Researcher: The target is the fluoride-specific ion channel FluC from Wenzhouxiangella sp. XN24.

Target sequence: MQAASRRDRWPGYLAVAVGSGLGGTLRWSLSGLLADQGGDMPWATVIVNLSGSFLVGAYASLVSPGGPWAHSVPTRLFFMTGFCGGFTTFSMFGLETLGALQVSGWRWAGAYALGSALAWLGAAWAGFALARRAYQGR

Starting binder: DFEQRILDRAGLSPAEFLGKQISINAASADESEDIFEKADEDGDDSYLDAPFQILFSQGGKLAAYLLEKILNQ

Modelled complex:
């Protein structure tokens, strides 16, 4: 009841901005921690996109109809659009795929792109399914 | 670090990139709200798809920005 009287014209924008700042900062920190192998596959991008996809899938299940969480629109904006948007980095995936196309040829770039997309979808589905199992029956 | 190499080629600091990312993501807040409200009203399995519509759109816009910066070197 009390939340409706607050700065309601800004809560969506603020939720996304704060979430994106937190998610992006965490991603940058993880990229620094995982980058010490020099010249390797972009493991930071792979890890953050897989883990982020899993989290998005799990959160979507928890806030779906019949799920245990009744989060407000600003809270969903904060996590999905903001934090996960900042934490995942599909832009770097796109540039990595383009780089692979230029250096390694279209077969390898295609395999990387398709393999990554299937892995994200699998991770999101696994997160969705595991969260659903957790609240339906342990 | 691939991300650092891309930012160097684009002439961007990490802070500038984060700021642009925040700006792109915040600009999608109204669109995201509409997508979530439609998913709630429909009560369908699109709850899994809706977040990816948003994330790919944000990623695409940010990738286009990065490519534009790199090509203007």
């Amino acid at each position: 009841m009390q939340a409706a009287s607050r700065r309601d014209r800004w809560p969506g924008y603020l939720a996304v901005a704060v979430g994106s700042g937190l998610g992006g900062t965490l991603r940058w920190s993880l990229s620094g921690l995982l980058a010490d192998q020099g010249g390797d596959m972009p493991w930071a991008t792979v890890i953050v996109n897989l883990s982020g996809s899993f989290l998005v899938g799990a959160y979507a299940s928890l806030v779906s109809p019949g799920g245990p969480w009744a989060h407000s629109v600003p809270t969903r904006l904060f996590f999905m659009t903001g934090f996960c948007g900042g934490f995942t980095t599909f832009s770097m995936f796109g540039l990595e795929t383009l780089g692979a196309l230029q250096v390694s040829g279209w077969r390898w770039a295609g395999a990387y792109a398709l393999g990554s997309a299937l892995a994200w979808l699998g991770a999101a589905w696994a997160g969705f399914a595991l969260a659903r199992r957790a609240y339906q029956g342990r | 670090d691939f991300e650092q190499r891309i930012l160097d080629r684009a002439g961007l600091s990490p802070a500038e990139f984060l700021g642009k990312q925040i700006s792109i993501n915040a600009a999608s807040a109204d669109e995201s709200e509409d997508i979530f409200e439609k998913a709630d009203e429909d009560g369908d399995d699109s709850y899994l798809d809706a977040p990816f519509q948003i994330l790919f759109s944000q990623g695409g816009k940010l990738a286009a920005y990065l490519l534009e910066k790199i090509l203007n070197q």

The structures and binding outcomes here are computer predictions, not measurements.

What do L62F and L66M do in the binder's third helix?

Modeller: The design ranks lower. The new side chains meet the same target residues as the leucines, S91 and L95 respectively, so the contacts leave the drop unexplained.

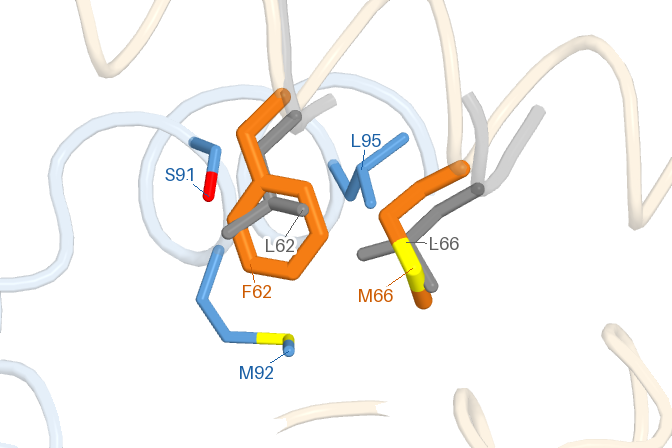
L62F and L66M near target S91, M92 and L95, with old side chains gray, new ones orange and target residues blue. Here and below, any dashes link polar atoms that lie close in one sampled model; the discussion ignores those that don't recur across predictions.

Researcher: What about D1S at the N-terminus and L55H in helix 3?

Modeller: This pair ranks higher and becomes the baseline. S1 only grazes target A35, where the aspartate packed. H55 keeps leucine's contact with target F90, adds C84 and G85, and hydrogen-bonds to the backbone of M80 and G85. Satisfying those backbone groups plausibly helps, though neither mutation is tested alone.

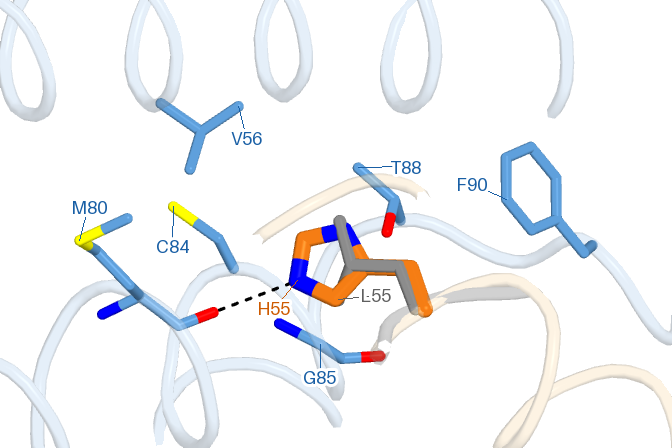
L55H beside target M80, C84, G85 and F90.

Researcher: Next are F2Y in helix 1 and Q21Y in helix 2.

Modeller: They rank far lower. Y2 gives up packing on target M92 and L95 for a hydrogen bond to the L95 backbone. Y21 loses glutamine's hydrogen bonds to target R27 and the G86 backbone, bonding to the T88 backbone instead. The ring may fit poorly in this polar spot.

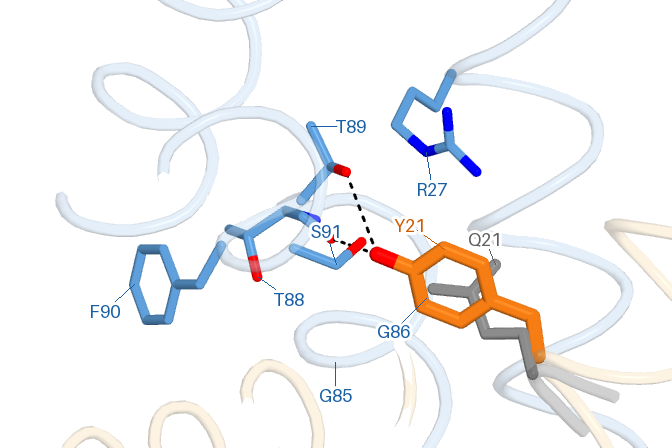
Q21Y near target R27, G86 and T88.

Researcher: And A29L in helix 2 with A63M in helix 3?

Modeller: The ranking barely moves, so the baseline stays. L29 extends from target Y13 to G12 and L77, and M63 from S91 to G94 and L95. There seems to be room for bulk, but no reward.

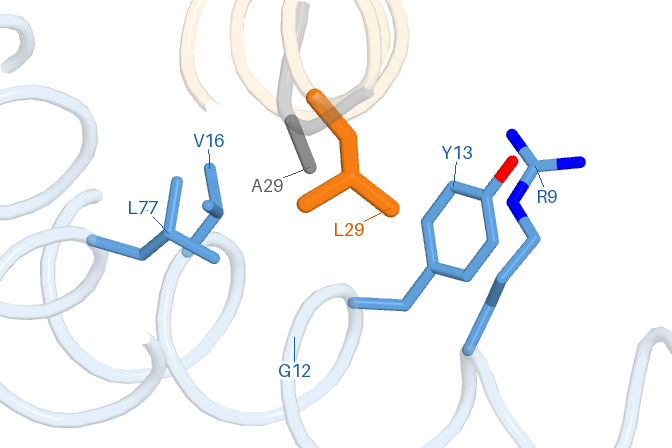
A29L near target G12, Y13 and L77.

Researcher: How do E3L in helix 1 and F52D in helix 3 fare?

Modeller: Together they rank lower. L3 still lies against target W28 and M92 but cannot form glutamate's salt bridge with R27. D52 loses the ring's packing on target F90, W120 and A124 and brings a charge to a hydrophobic surface. Either could be costly.

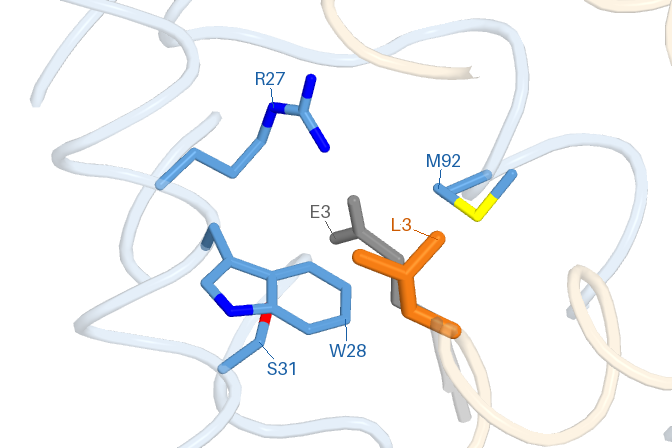
E3L beside target R27, W28 and M92.

Researcher: What happens with N25Y in helix 2 and H55I?

Modeller: The result ranks lower. Y25 reaches target G85 and G86 but loses asparagine's hydrogen bond to S20. I55 retains only the G85 contact, and its side chain cannot hydrogen-bond to the backbone. Both losses suggest this region favors polar partners.

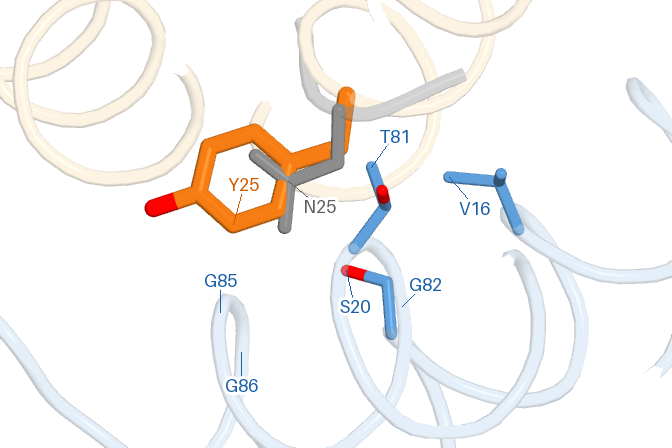
N25Y near target S20, G85 and G86.

Researcher: What about F2R, with D45M in helix 3?

Modeller: They rank level with the baseline. R2 leaves target M92, L95 and E96 for P42 and a hydrogen bond to the G39 backbone. Neither residue at 45 holds a steady contact. F2 therefore looks replaceable, which points tentatively to Q21Y in the earlier large drop.

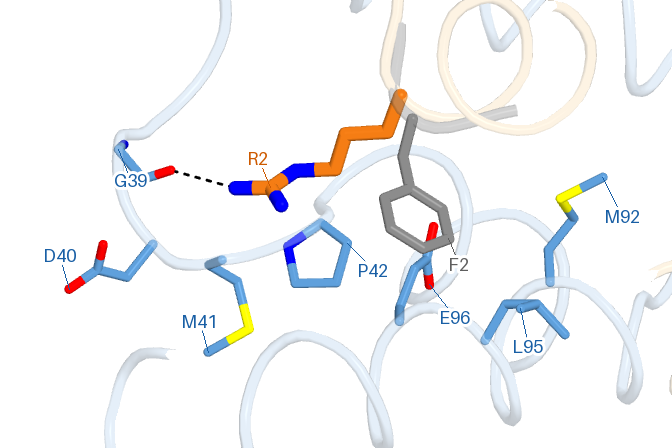
F2R with target G39, P42, M92, L95 and E96.

Researcher: How about A26V in helix 2 and F56Y in helix 3?

Modeller: The ranking is essentially unchanged. Valine settles against target Y13, V16 and A17, which alanine only brushed, while Y56 eases away from target F90. The effects may be small or may cancel.

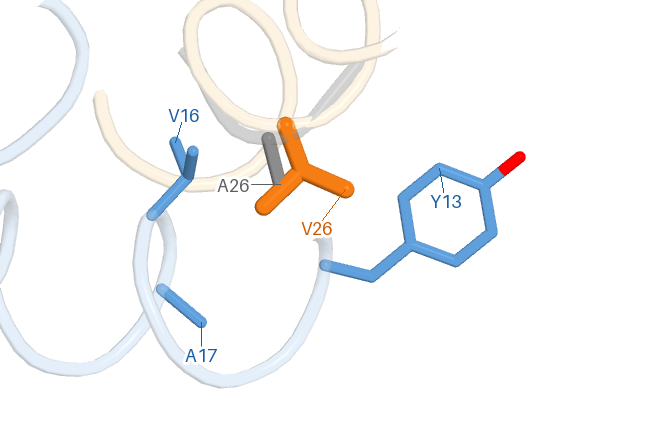
A26V beside target Y13, V16 and A17.

Researcher: Next come F36M and D40N, both in helix 2.

Modeller: They rank about the same. M36 keeps target L77 but loses R76 and M80, and neutral N40 gives up the salt bridge to R76. Those contacts appear dispensable.

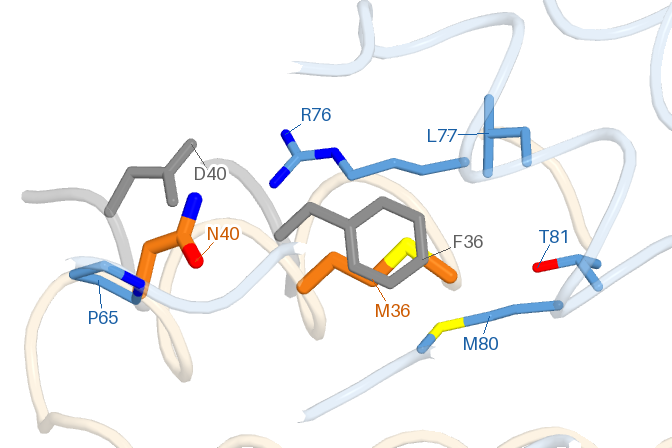
F36M and D40N near target R76, L77 and M80.

Researcher: And F52V with A63S?

Modeller: That design ranks lower. S63 meets target S91 as alanine did, but V52 loses target F90, W120 and A124 and just grazes L121. Both smaller replacements at 52 accompany a drop, so size probably matters as well as hydrophobicity.

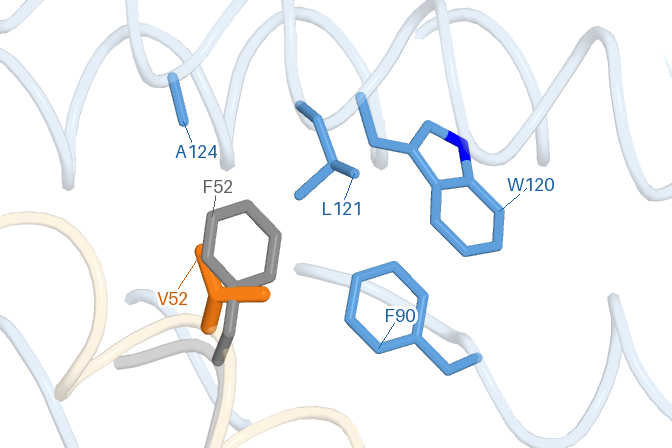
F52V near target F90, W120, L121 and A124.

Researcher: What does D30H in helix 2 do alongside F56L?

Modeller: There is little change in rank. H30 still touches target R9, but aspartate's salt bridge to it and hydrogen bond to Y13 are gone. L56 keeps the contact with target F90, so a ring seems optional there.

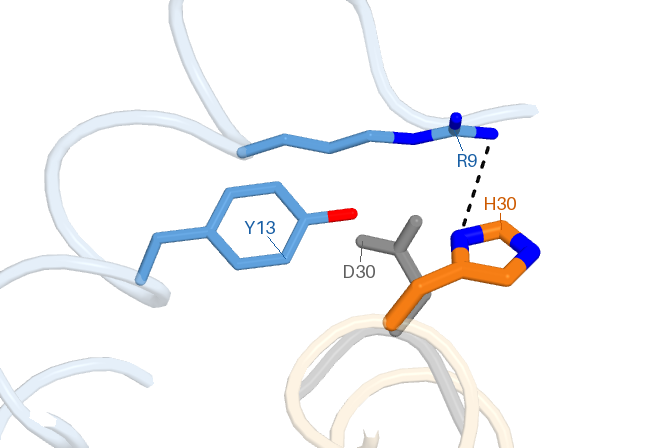
D30H beside target R9 and Y13.

Researcher: How about L18Q in helix 2 and L67M in helix 3?

Modeller: It is roughly a tie. Q18 trades packing on target G24 for hydrogen bonds to T25 and the G21 backbone, perhaps an even exchange. M67 covers target L95 as leucine did.

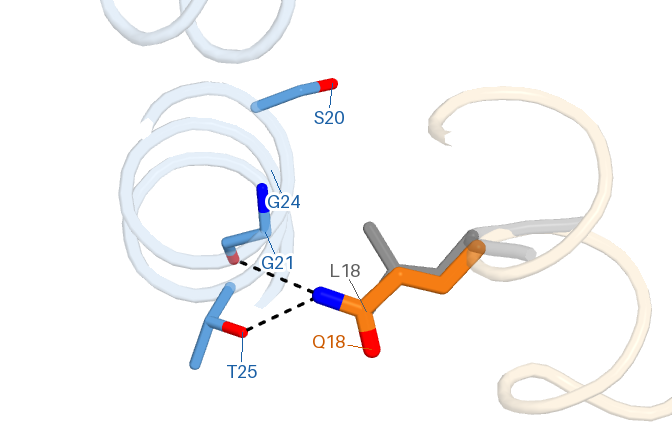
L18Q near target G21, G24 and T25.

Researcher: What of Y47F and P51V in helix 3?

Modeller: They rank higher, and both enter the baseline. F47 keeps tyrosine's packing on target A60, V63, S64 and M80, losing only the hydrogen bond to R76. Position 51 shifts from target V56 to M80. Removing a hydroxyl may suit this largely nonpolar patch, and replacing proline may steady the helix, but the effects cannot be separated.

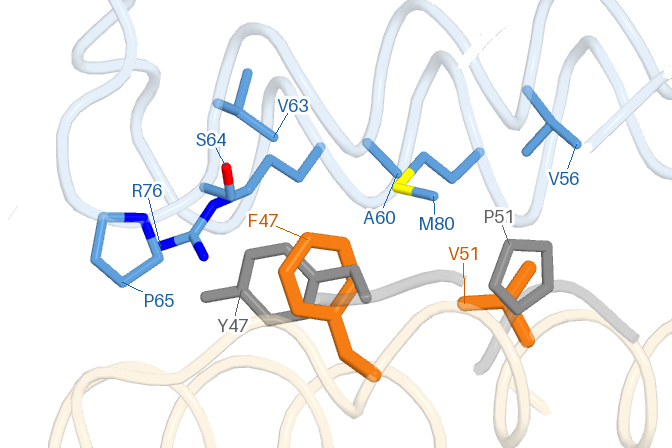
Y47F and P51V near target V56, A60, R76 and M80.

Researcher: And F56R with L62I?

Modeller: The pair ranks lower. R56 keeps target F90 but loses W120, while I62 still meets target S91. Since tyrosine and leucine were tolerated at 56, charge on this hydrophobic face is a plausible cause.

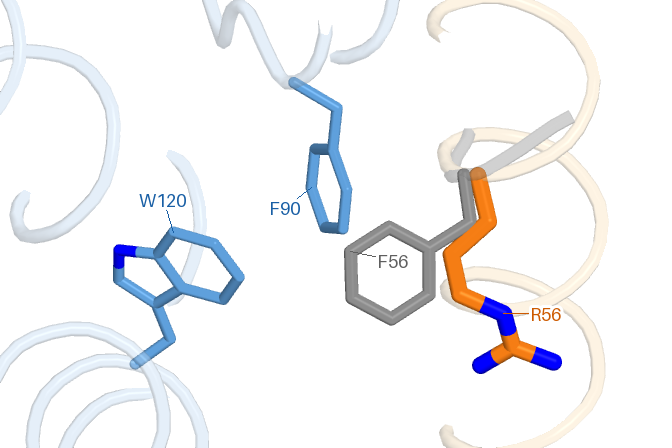
F56R beside target F90 and W120.

Researcher: How does Q4S in helix 1 fare with L62T?

Modeller: This combination ranks higher and is the new baseline. S4 still rests on target W28 and T62 on target S91. A small polar residue may suit that serine, given that phenylalanine and isoleucine accompanied drops, but the contacts do not explain the gain.

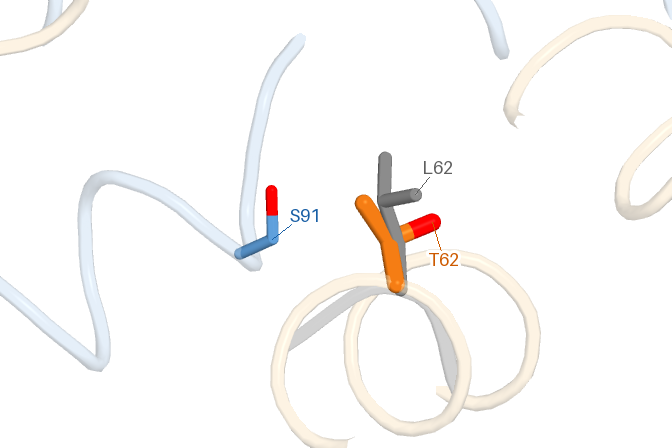
L62T beside target S91.

Researcher: What about E37K in helix 2 and L48F in helix 3?

Modeller: They rank alongside the baseline, which stays. Position 37 hardly reaches target V73 with either charge. F48 adds target A124 and F128 to leucine's contacts with V56, G57 and A60, without evident benefit.

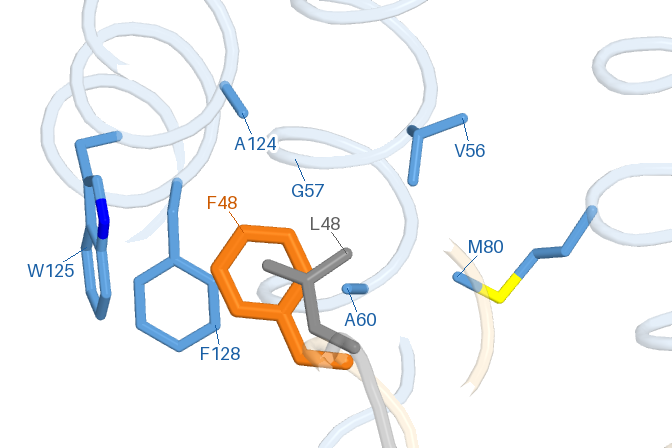
L48F near target V56, G57, A60, A124 and F128.

Researcher: Which design is best overall, and what does this target want?

Modeller: The best carries D1S, Q4S, Y47F, P51V, L55H and L62T. It ranks far higher than the start, with a confidently predicted interface.

Final binder: SFESRILDRAGLSPAEFLGKQISINAASADESEDIFEKADEDGDDSFLDAVFQIHFSQGGKTAAYLLEKILNQ

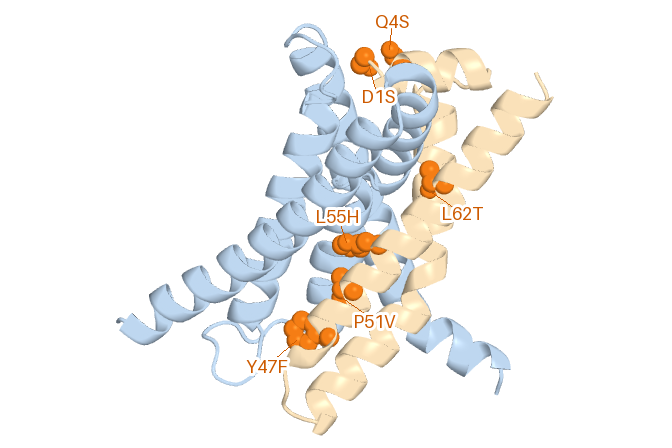
The whole final complex, with the target pale blue, the binder pale orange and changed side chains as orange spheres.

Modeller: Mutations came in pairs, so single-position lessons are inferences. The predictions favor a hydrophobic face on binder helix 3: F47 and V51 against target M80, a large ring at 52 near A124, and an uncharged, hydrophobic residue at 56 against F90.

They also favor well-placed polar groups: binder H55 bonding to the target's M80 backbone, Q21 and E3 engaging R27, N25 bonding to S20, and perhaps small polar residues at 4 and 62.

They disfavor tyrosine at binder 21 or 25, leucine at 3, isoleucine at 55, small side chains at 52, and charge at 52 or 56. Extra bulk at 26, 29, 48 or 63 brings no predicted gain.